The target was a protein from Petrotogaceae containing a xylose isomerase-like TIM barrel domain. The site was formed mostly by loops, with some helix and strand, and offered a mixture of aromatic rings, aliphatic side chains and charged groups.

Target sequence: MIGVTSWQVPGNYLENIKIFKDNVDFTELLVYTWNDEVKELLDKEIPEILKIMKISIHLPTDSLDNCLKAIHYFKNIDVFALTIHPFGDIKEFKKVFEEGKNLYGEKLCIENLEDGNFNKYYRAISALKPSITMDYGHLLMLEEKPDSFYRRYENLIKEIHYHGVKNSKGHTLPDENQFNVFLKFLKKFKIKLPICIELFKLEDTLSVVKKLKNV

Starting binder, a nanobody (VHH): QVQLQESGGGLVQAGGSLKLSCTASGLPSDIDVLGWFRQIARKKREFVASIDLDDGTTNYLDSVKGRFIISRDDAKNTLYLQMNSLKPEDTAVYYCAASLAGVDYRNALAMAYWGQGTQVTVSS

The two are predicted to dock like this:
Amino acid sequence: MIGVTSWQVPGNYLENIKIFKDNVDFTELLVYTWNDEVKELLDKEIPEILKIMKISIHLPTDSLDNCLKAIHYFKNIDVFALTIHPFGDIKEFKKVFEEGKNLYGEKLCIENLEDGNFNKYYRAISALKPSITMDYGHLLMLEEKPDSFYRRYENLIKEIHYHGVKNSKGHTLPDENQFNVFLKFLKKFKIKLPICIELFKLEDTLSVVKKLKNV
Amino acid sequence: QVQLQESGGGLVQAGGSLKLSCTASGLPSDIDVLGWFRQIARKKREFVASIDLDDGTTNYLDSVKGRFIISRDDAKNTLYLQMNSLKPEDTAVYYCAASLAGVDYRNALAMAYWGQGTQVTVSS
Repeated sequence: MIGVTSWQVPGNYLENIKIFKDNVDFTELLVYTWNDEVKELLDKEIPEILKIMKISIHLPTDSLDNCLKAIHYFKNIDVFALTIHPFGDIKEFKKVFEEGKNLYGEKLCIENLEDGNFNKYYRAISALKPSITMDYGHLLMLEEKPDSFYRRYENLIKEIHYHGVKNSKGHTLPDENQFNVFLKFLKKFKIKLPICIELFKLEDTLSVVKKLKNV
Repeated sequence: QVQLQESGGGLVQAGGSLKLSCTASGLPSDIDVLGWFRQIARKKREFVASIDLDDGTTNYLDSVKGRFIISRDDAKNTLYLQMNSLKPEDTAVYYCAASLAGVDYRNALAMAYWGQGTQVTVSS
């Protein structure tokens, strides 16, 4: 499955999805914050979205309290994965992750970020055998080896986030060399996991989707 | 940990000025744009102004262009909004926000980080 993030053009979730739905297998809904406006929009659009698209969720990035609100919102909605950033107080993060894991089991995934703090948060929850979203681009930003990360966590990895890196900045269009290295990684490990393209310009996003589907 | 904190809001008479501040800490390296949004009562958050962190390019909502000036102080990690010639229709809660690389800086739903907001009230 090859998917993309929800913000490719100006507009709401459904407007975006209608533009690219025939090019992708899933959409990761970016739910960066939580308030009445976000809830109202999701209430209106999710029934129509689910008729035309499989979805995963990117949980809020602004507070752990908002992560909890979103976690509880999606518990009765057909989503195949949820990705949470590790941040904030470690004890509070652990509580949030435990609550989400009780609701979602293996669908709740902790993501490795570009800040180098993954091991710190992972250790706090490792006894739960947490699922992982592997962000390939963040590993490149830290000059870490994706092969080593994949081998270490292999059976826990449930989704891959892919984006290029240019001048230490992520979420860029991968050049030919970066893309060929990524293809070699996918072939080497026989990856069958969902791959989400984390780019935000429709042209760039669809070009990477097309390249991945032609392999 | 990313934190955005606004200050400088308050009550001002029409034609007056205010300067808003937003202190930013813990921003990831892939944050591309800082900006200001405002929420007028029971409406959606609307884009007001943005500044690109790499090249300093600024953008403004048409209705504030020429009256509002966005700027930043890199040494203090502080974003500013100088609001001049204020009108009653500028009354809103003003929010500081941050955008990842390549995201449409005008889309409130695509902002990865938000402050708590500061109230600006312009009396006639």

All structures and outcomes described here were computed, so an improvement means a better predicted interface and not a measured affinity. Residues are numbered sequentially along each chain, without an antibody numbering scheme.

In the starting model, the binder's CDR3 lay across target W7, P10, Y32, L41, T61 and F200. CDR1 met target E114, K169 and H171, and binder D32 and D54 formed salt bridges with that lysine. From the framework, K44 and W114 rested against target E37 and T33, respectively.

The first trial made A110V in CDR3, and the modelled interface improved. Valine lay against target W7, as alanine had. Elsewhere, binder D104 gained a hydrogen bond to the backbone of target G11, while binder Y113 eased away from target T61. The compact, branched side chain probably fitted the indole ring more closely and may have adjusted the seating of the loop. This design became the current lead.

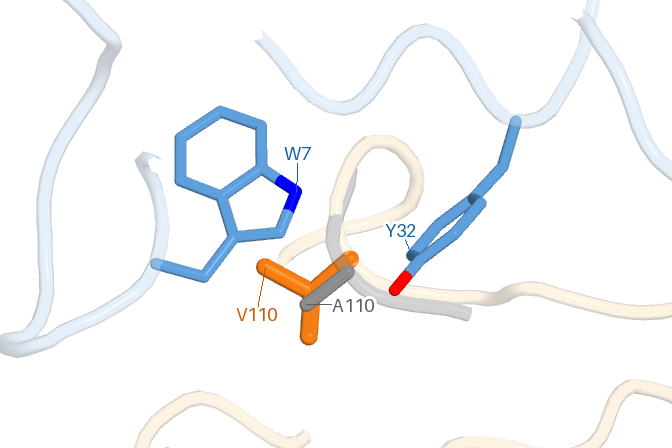
A110V beside target W7 and Y32, with the old side chain in gray, the new one in orange and target residues in blue. These views use one predicted model apiece and draw its polar contacts as dashes; the description keeps to bonds found in a majority of the models.

Y105W, also in CDR3, left the modelled interface about the same. Neither tyrosine nor tryptophan kept up any contact with the target, so the larger ring apparently had no partner to cover. The current lead retained Y105.

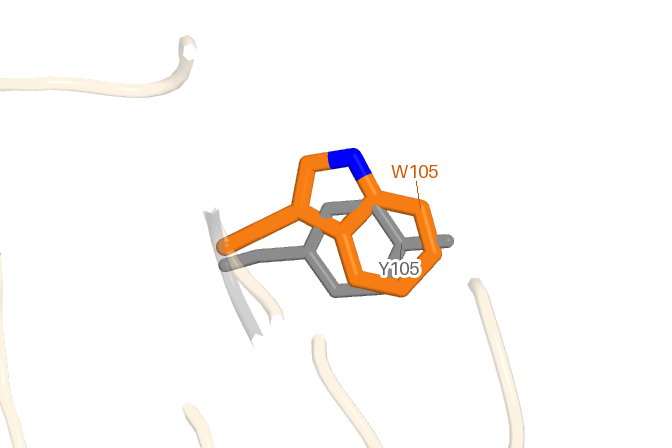
Y105W, with no target residue near enough to be drawn.

With Y113N, at the end of CDR3, the modelled interface deteriorated. The tyrosine had only grazed target T61, and asparagine made no lasting contact. So small a loss hardly explains the result, although the ring may have helped support the binder's own loop. The mutation was dropped.

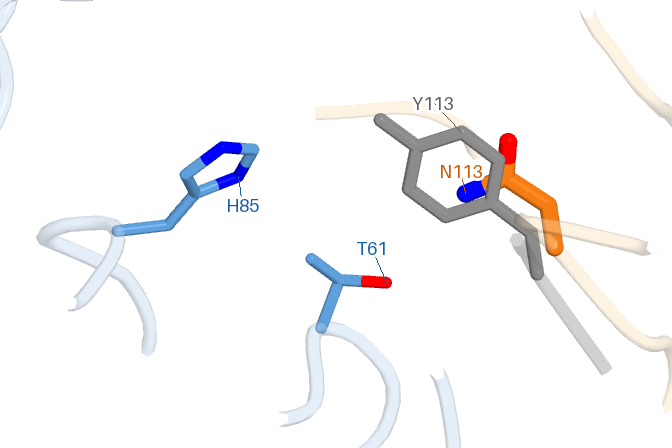
Y113N with target T61 and H85.

The next trial introduced D104S in CDR3, and the modelled interface deteriorated. Aspartate had rested on target P10 and hydrogen-bonded to the backbone of G11. Serine bonded to the backbone of target V9 instead, and binder L100 picked up contact with target H171. A carboxylate is a good acceptor for a backbone NH, and the shorter serine probably could not reproduce that arrangement. D104 stayed.

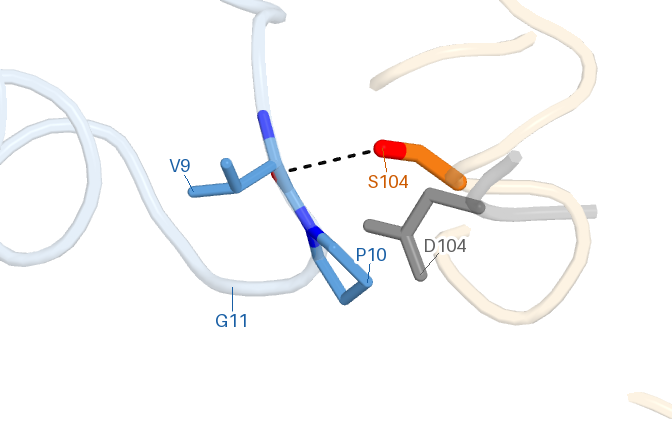
D104S next to target V9, P10 and G11.

L109M in CDR3 made no appreciable difference to the modelled interface. Leucine had touched target W7, V38 and L41, with a hydrogen bond from its own backbone to W7. Methionine kept those neighbours and reached target E37, but lost the hydrogen bond. These nonpolar side chains of similar size seemed to suit the patch about equally, and the current lead kept leucine.

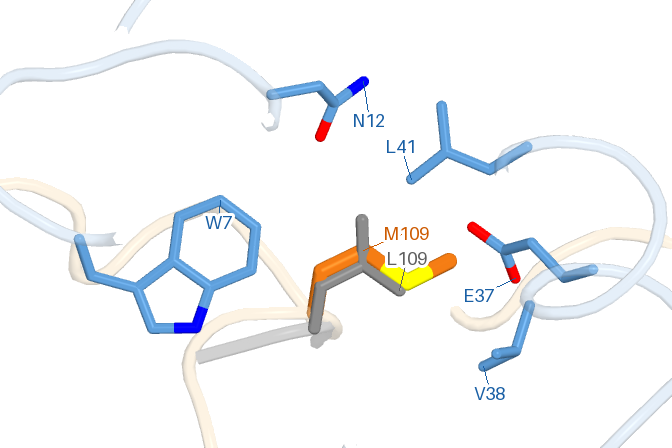
L109M among target W7, N12, E37, V38 and L41.

When V110L was tried, the modelled interface deteriorated. Leucine still met target W7, but binder D104 lost its hydrogen bond to target G11, and binder L109 lost contact with target L41. The longer side chain may have held the loop away from the surface, preserving its own contact at its neighbours' expense. Valine was retained.

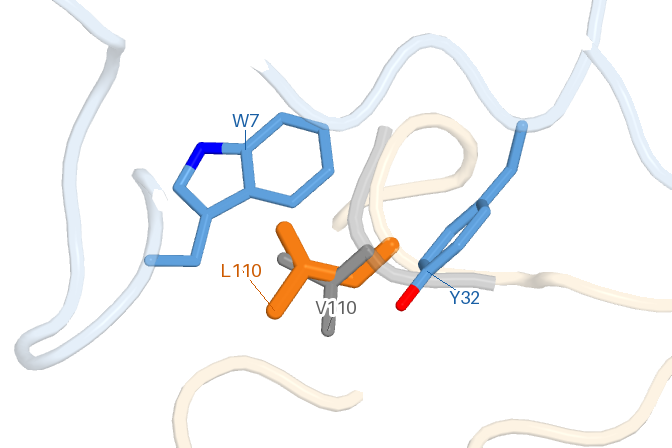
V110L beside target W7 and Y32.

D104A followed, and the modelled interface deteriorated sharply. Alanine only brushed target P10 and had no side-chain group to bond with the backbone of G11. Binder V103 also came off P10, and a new contact between binder L100 and target H171 evidently did not compensate. The aspartate appeared to fasten this stretch of CDR3 to the target loop, and it remained in the current lead.

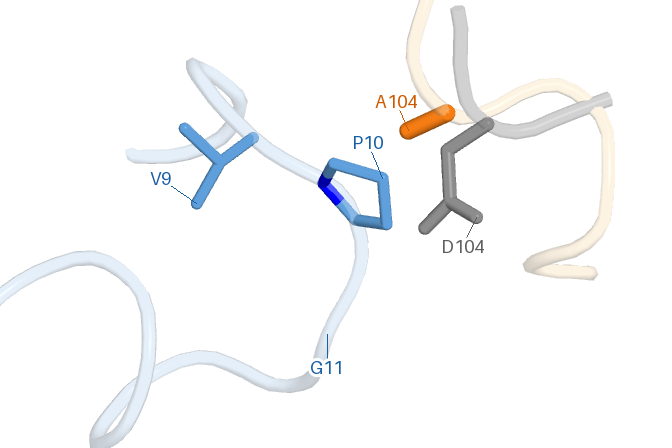
D104A with target V9, P10 and G11.

With L100P in CDR3, the modelled interface improved. Proline sat against target F200, as leucine had, and the contact changes appeared in CDR1. Binder S29 gave up a hydrogen bond to the backbone of target S168, bonded to target E114 through both backbone and side chain, and came against target K169. Binder D30 lost its packing with target K169 and G170. Proline restricts the backbone while offering a nonpolar ring to an aromatic partner, which may have settled the binder in a more favorable position. L100P joined A110V in the current lead.

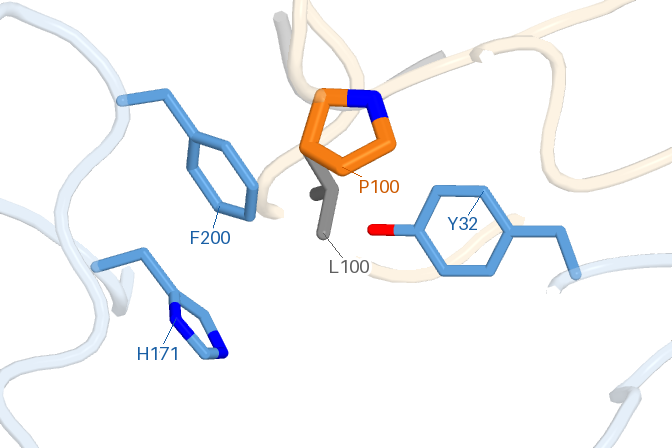
L100P with target Y32, H171 and F200.

After D104V, the modelled interface deteriorated greatly. Valine lay against target V9 and P10 but could not make the aspartate's hydrogen bond to G11. Binder V103 lost contact with target V9 and P10, as did binder S29 with target K169. Nonpolar packing seemed a poor substitute for a well-placed polar bond, consistent with the serine and alanine results. The mutation was discarded.

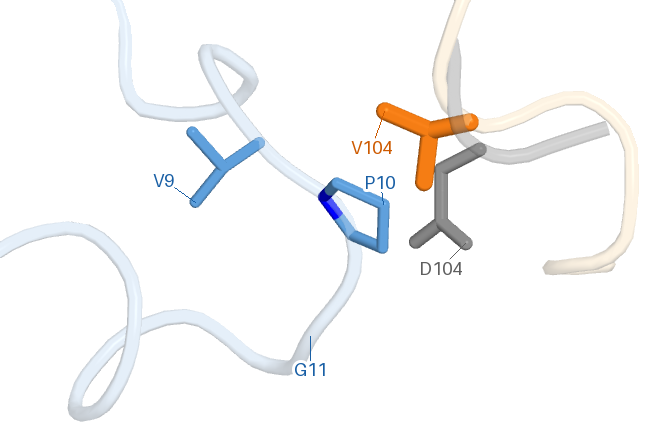
D104V alongside target V9, P10 and G11.

V110T left the modelled interface essentially level. Threonine took over valine's contact with target W7. Binder L109 gained contact with W7 and lost it with target E37, and binder Y113 settled against target T61. Threonine has nearly the same branched shape as valine but carries a hydroxyl, which suggested that shape mattered more here than strict hydrophobicity. The current lead kept valine.

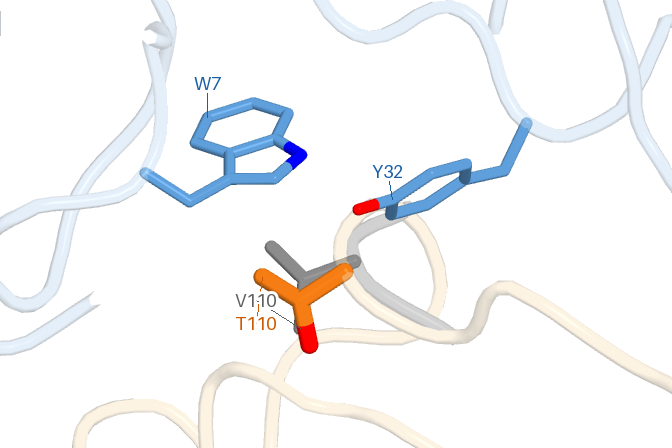
V110T near target W7 and Y32.

The trial of L109S saw the modelled interface deteriorate. In the current lead, leucine leaned on target E37 and V38, whereas serine touched W7 and no longer reached that helix. Polar contacts appeared elsewhere: binder K44 formed a salt bridge with target E40, and binder N107 hydrogen-bonded to target N12 and the backbone of G11. They apparently did not repay the loss of nonpolar packing, and leucine stayed.

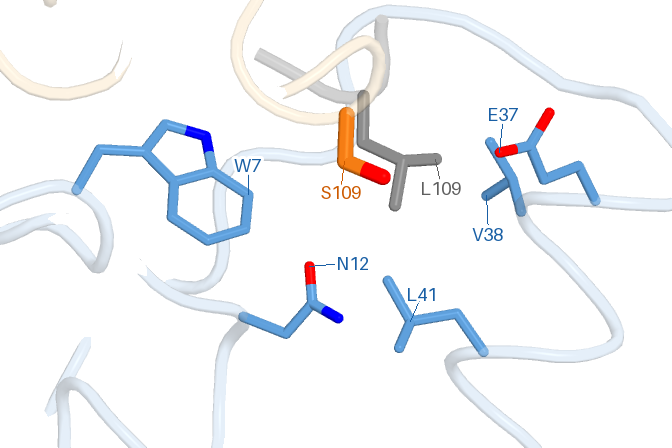
L109S with target W7, N12, E37, V38 and L41.

A101L in CDR3 produced no clear change in the modelled interface. Alanine had touched target F200, and leucine extended to W7 as well. Binder L109 gained contact with target W7, and binder Y113 with target T61, but binder V103 parted from target V9 and L109 from target E37. There seemed to be room for a larger residue, with gains and losses roughly cancelling. The mutation was not carried forward.

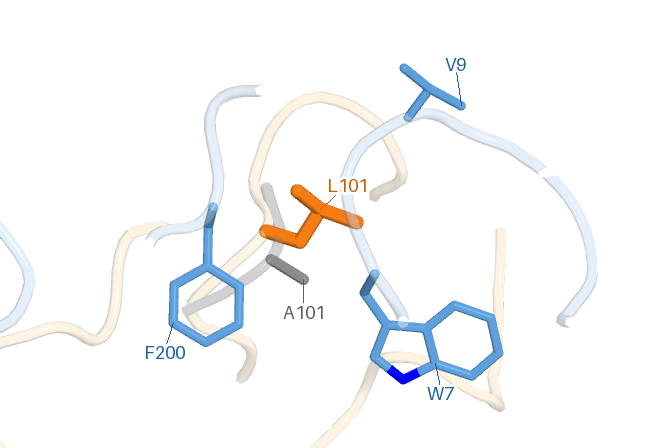
A101L among target W7, V9 and F200.

With P100D, the modelled interface deteriorated severely. Proline had rested on target F200, but the aspartate variant could not be placed reliably on the target, leaving no new contacts to interpret. A plausible cause was the cost of putting a charge against an aromatic face that had accepted both leucine and proline, perhaps compounded by a looser backbone. Proline was kept.

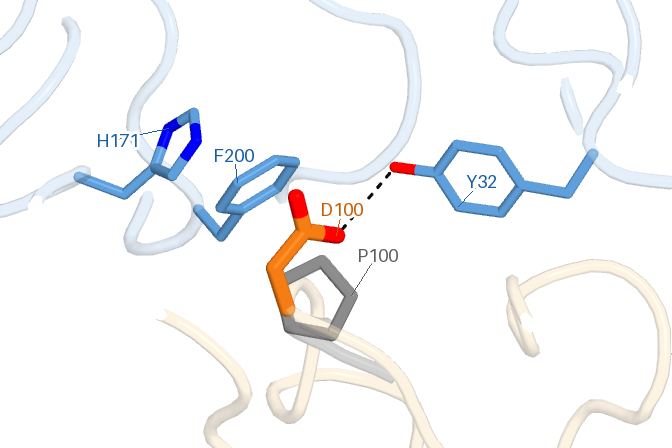
P100D with target Y32, H171 and F200.

A101F came next, and the modelled interface improved greatly. Where alanine had met only target F200, phenylalanine also reached W7, Q8 and V9. Binder L109, Y113 and W114 gained contact with target W7, T61 and T33, respectively. The salt bridge from binder D32 to target K169 was lost, along with the contacts of binder V103 with target V9 and binder L109 with target E37. Since leucine had brought many of the same shifts without benefit, the broad, flat ring probably filled the space between the target's aromatic residues more completely. A101F entered the current lead.

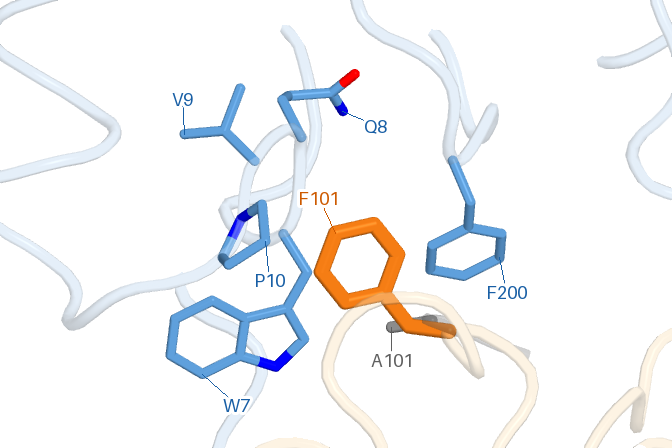
A101F among target W7, Q8, V9, P10 and F200.

When L109Y was introduced, the modelled interface deteriorated. Leucine had lain against target W7 and L41, and tyrosine added N12, E37 and V38. In CDR1, binder S29 exchanged its hydrogen bonds with target E114 for bonding to the backbone of target S168. Binder D32 regained its salt bridge with target K169, and binder D30 was no longer near the like charge of E114. Several of these changes looked favorable, so the contacts did not readily explain the outcome. The bulky phenol may have shifted the binder away from a better fit. Leucine was retained.

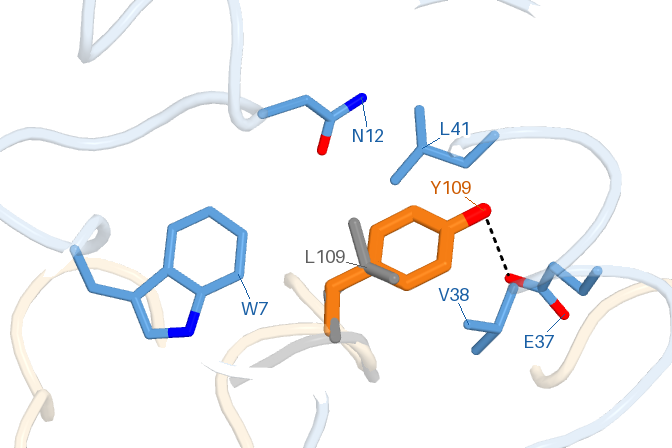
L109Y amid target W7, N12, E37, V38 and L41.

The best design overall carried L100P+A101F+A110V. Its modelled interface was greatly improved over the start and was predicted with confidence.

Final sequence: QVQLQESGGGLVQAGGSLKLSCTASGLPSDIDVLGWFRQIARKKREFVASIDLDDGTTNYLDSVKGRFIISRDDAKNTLYLQMNSLKPEDTAVYYCAASPFGVDYRNALVMAYWGQGTQVTVSS

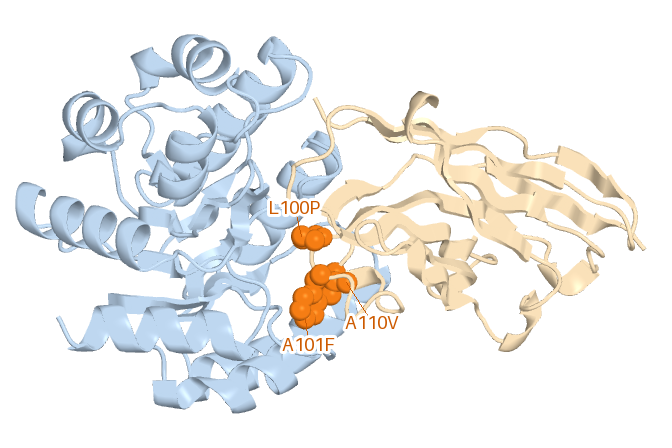
The whole final complex, with the target in pale blue, the binder in pale orange and the side chains changed by L100P+A101F+A110V as orange spheres.

Against this target, the predictions favored a CDR3 closely fitted to target W7 and F200 and to the loop from Q8 to G11. On the binder, that meant proline at 100 against F200, an aromatic ring at 101 spanning W7 and F200, and aspartate at 104 bonded to the backbone of G11. Position 109 did best with a medium-sized nonpolar side chain, leucine or methionine, and position 110 with a compact branched one, valine or threonine. Tyrosine was worth keeping at 113, while enlarging the ring at 105 offered nothing. Around this core, the final model placed binder S29 on target E114 and binder A112 on target Y32 and T61, though neither position was tested by mutation. The predictions disfavored aspartate at 100, loss of the carboxylate at 104, a small polar residue or a bulky phenol at 109, and a longer side chain at 110, even where the substitution brought new contacts.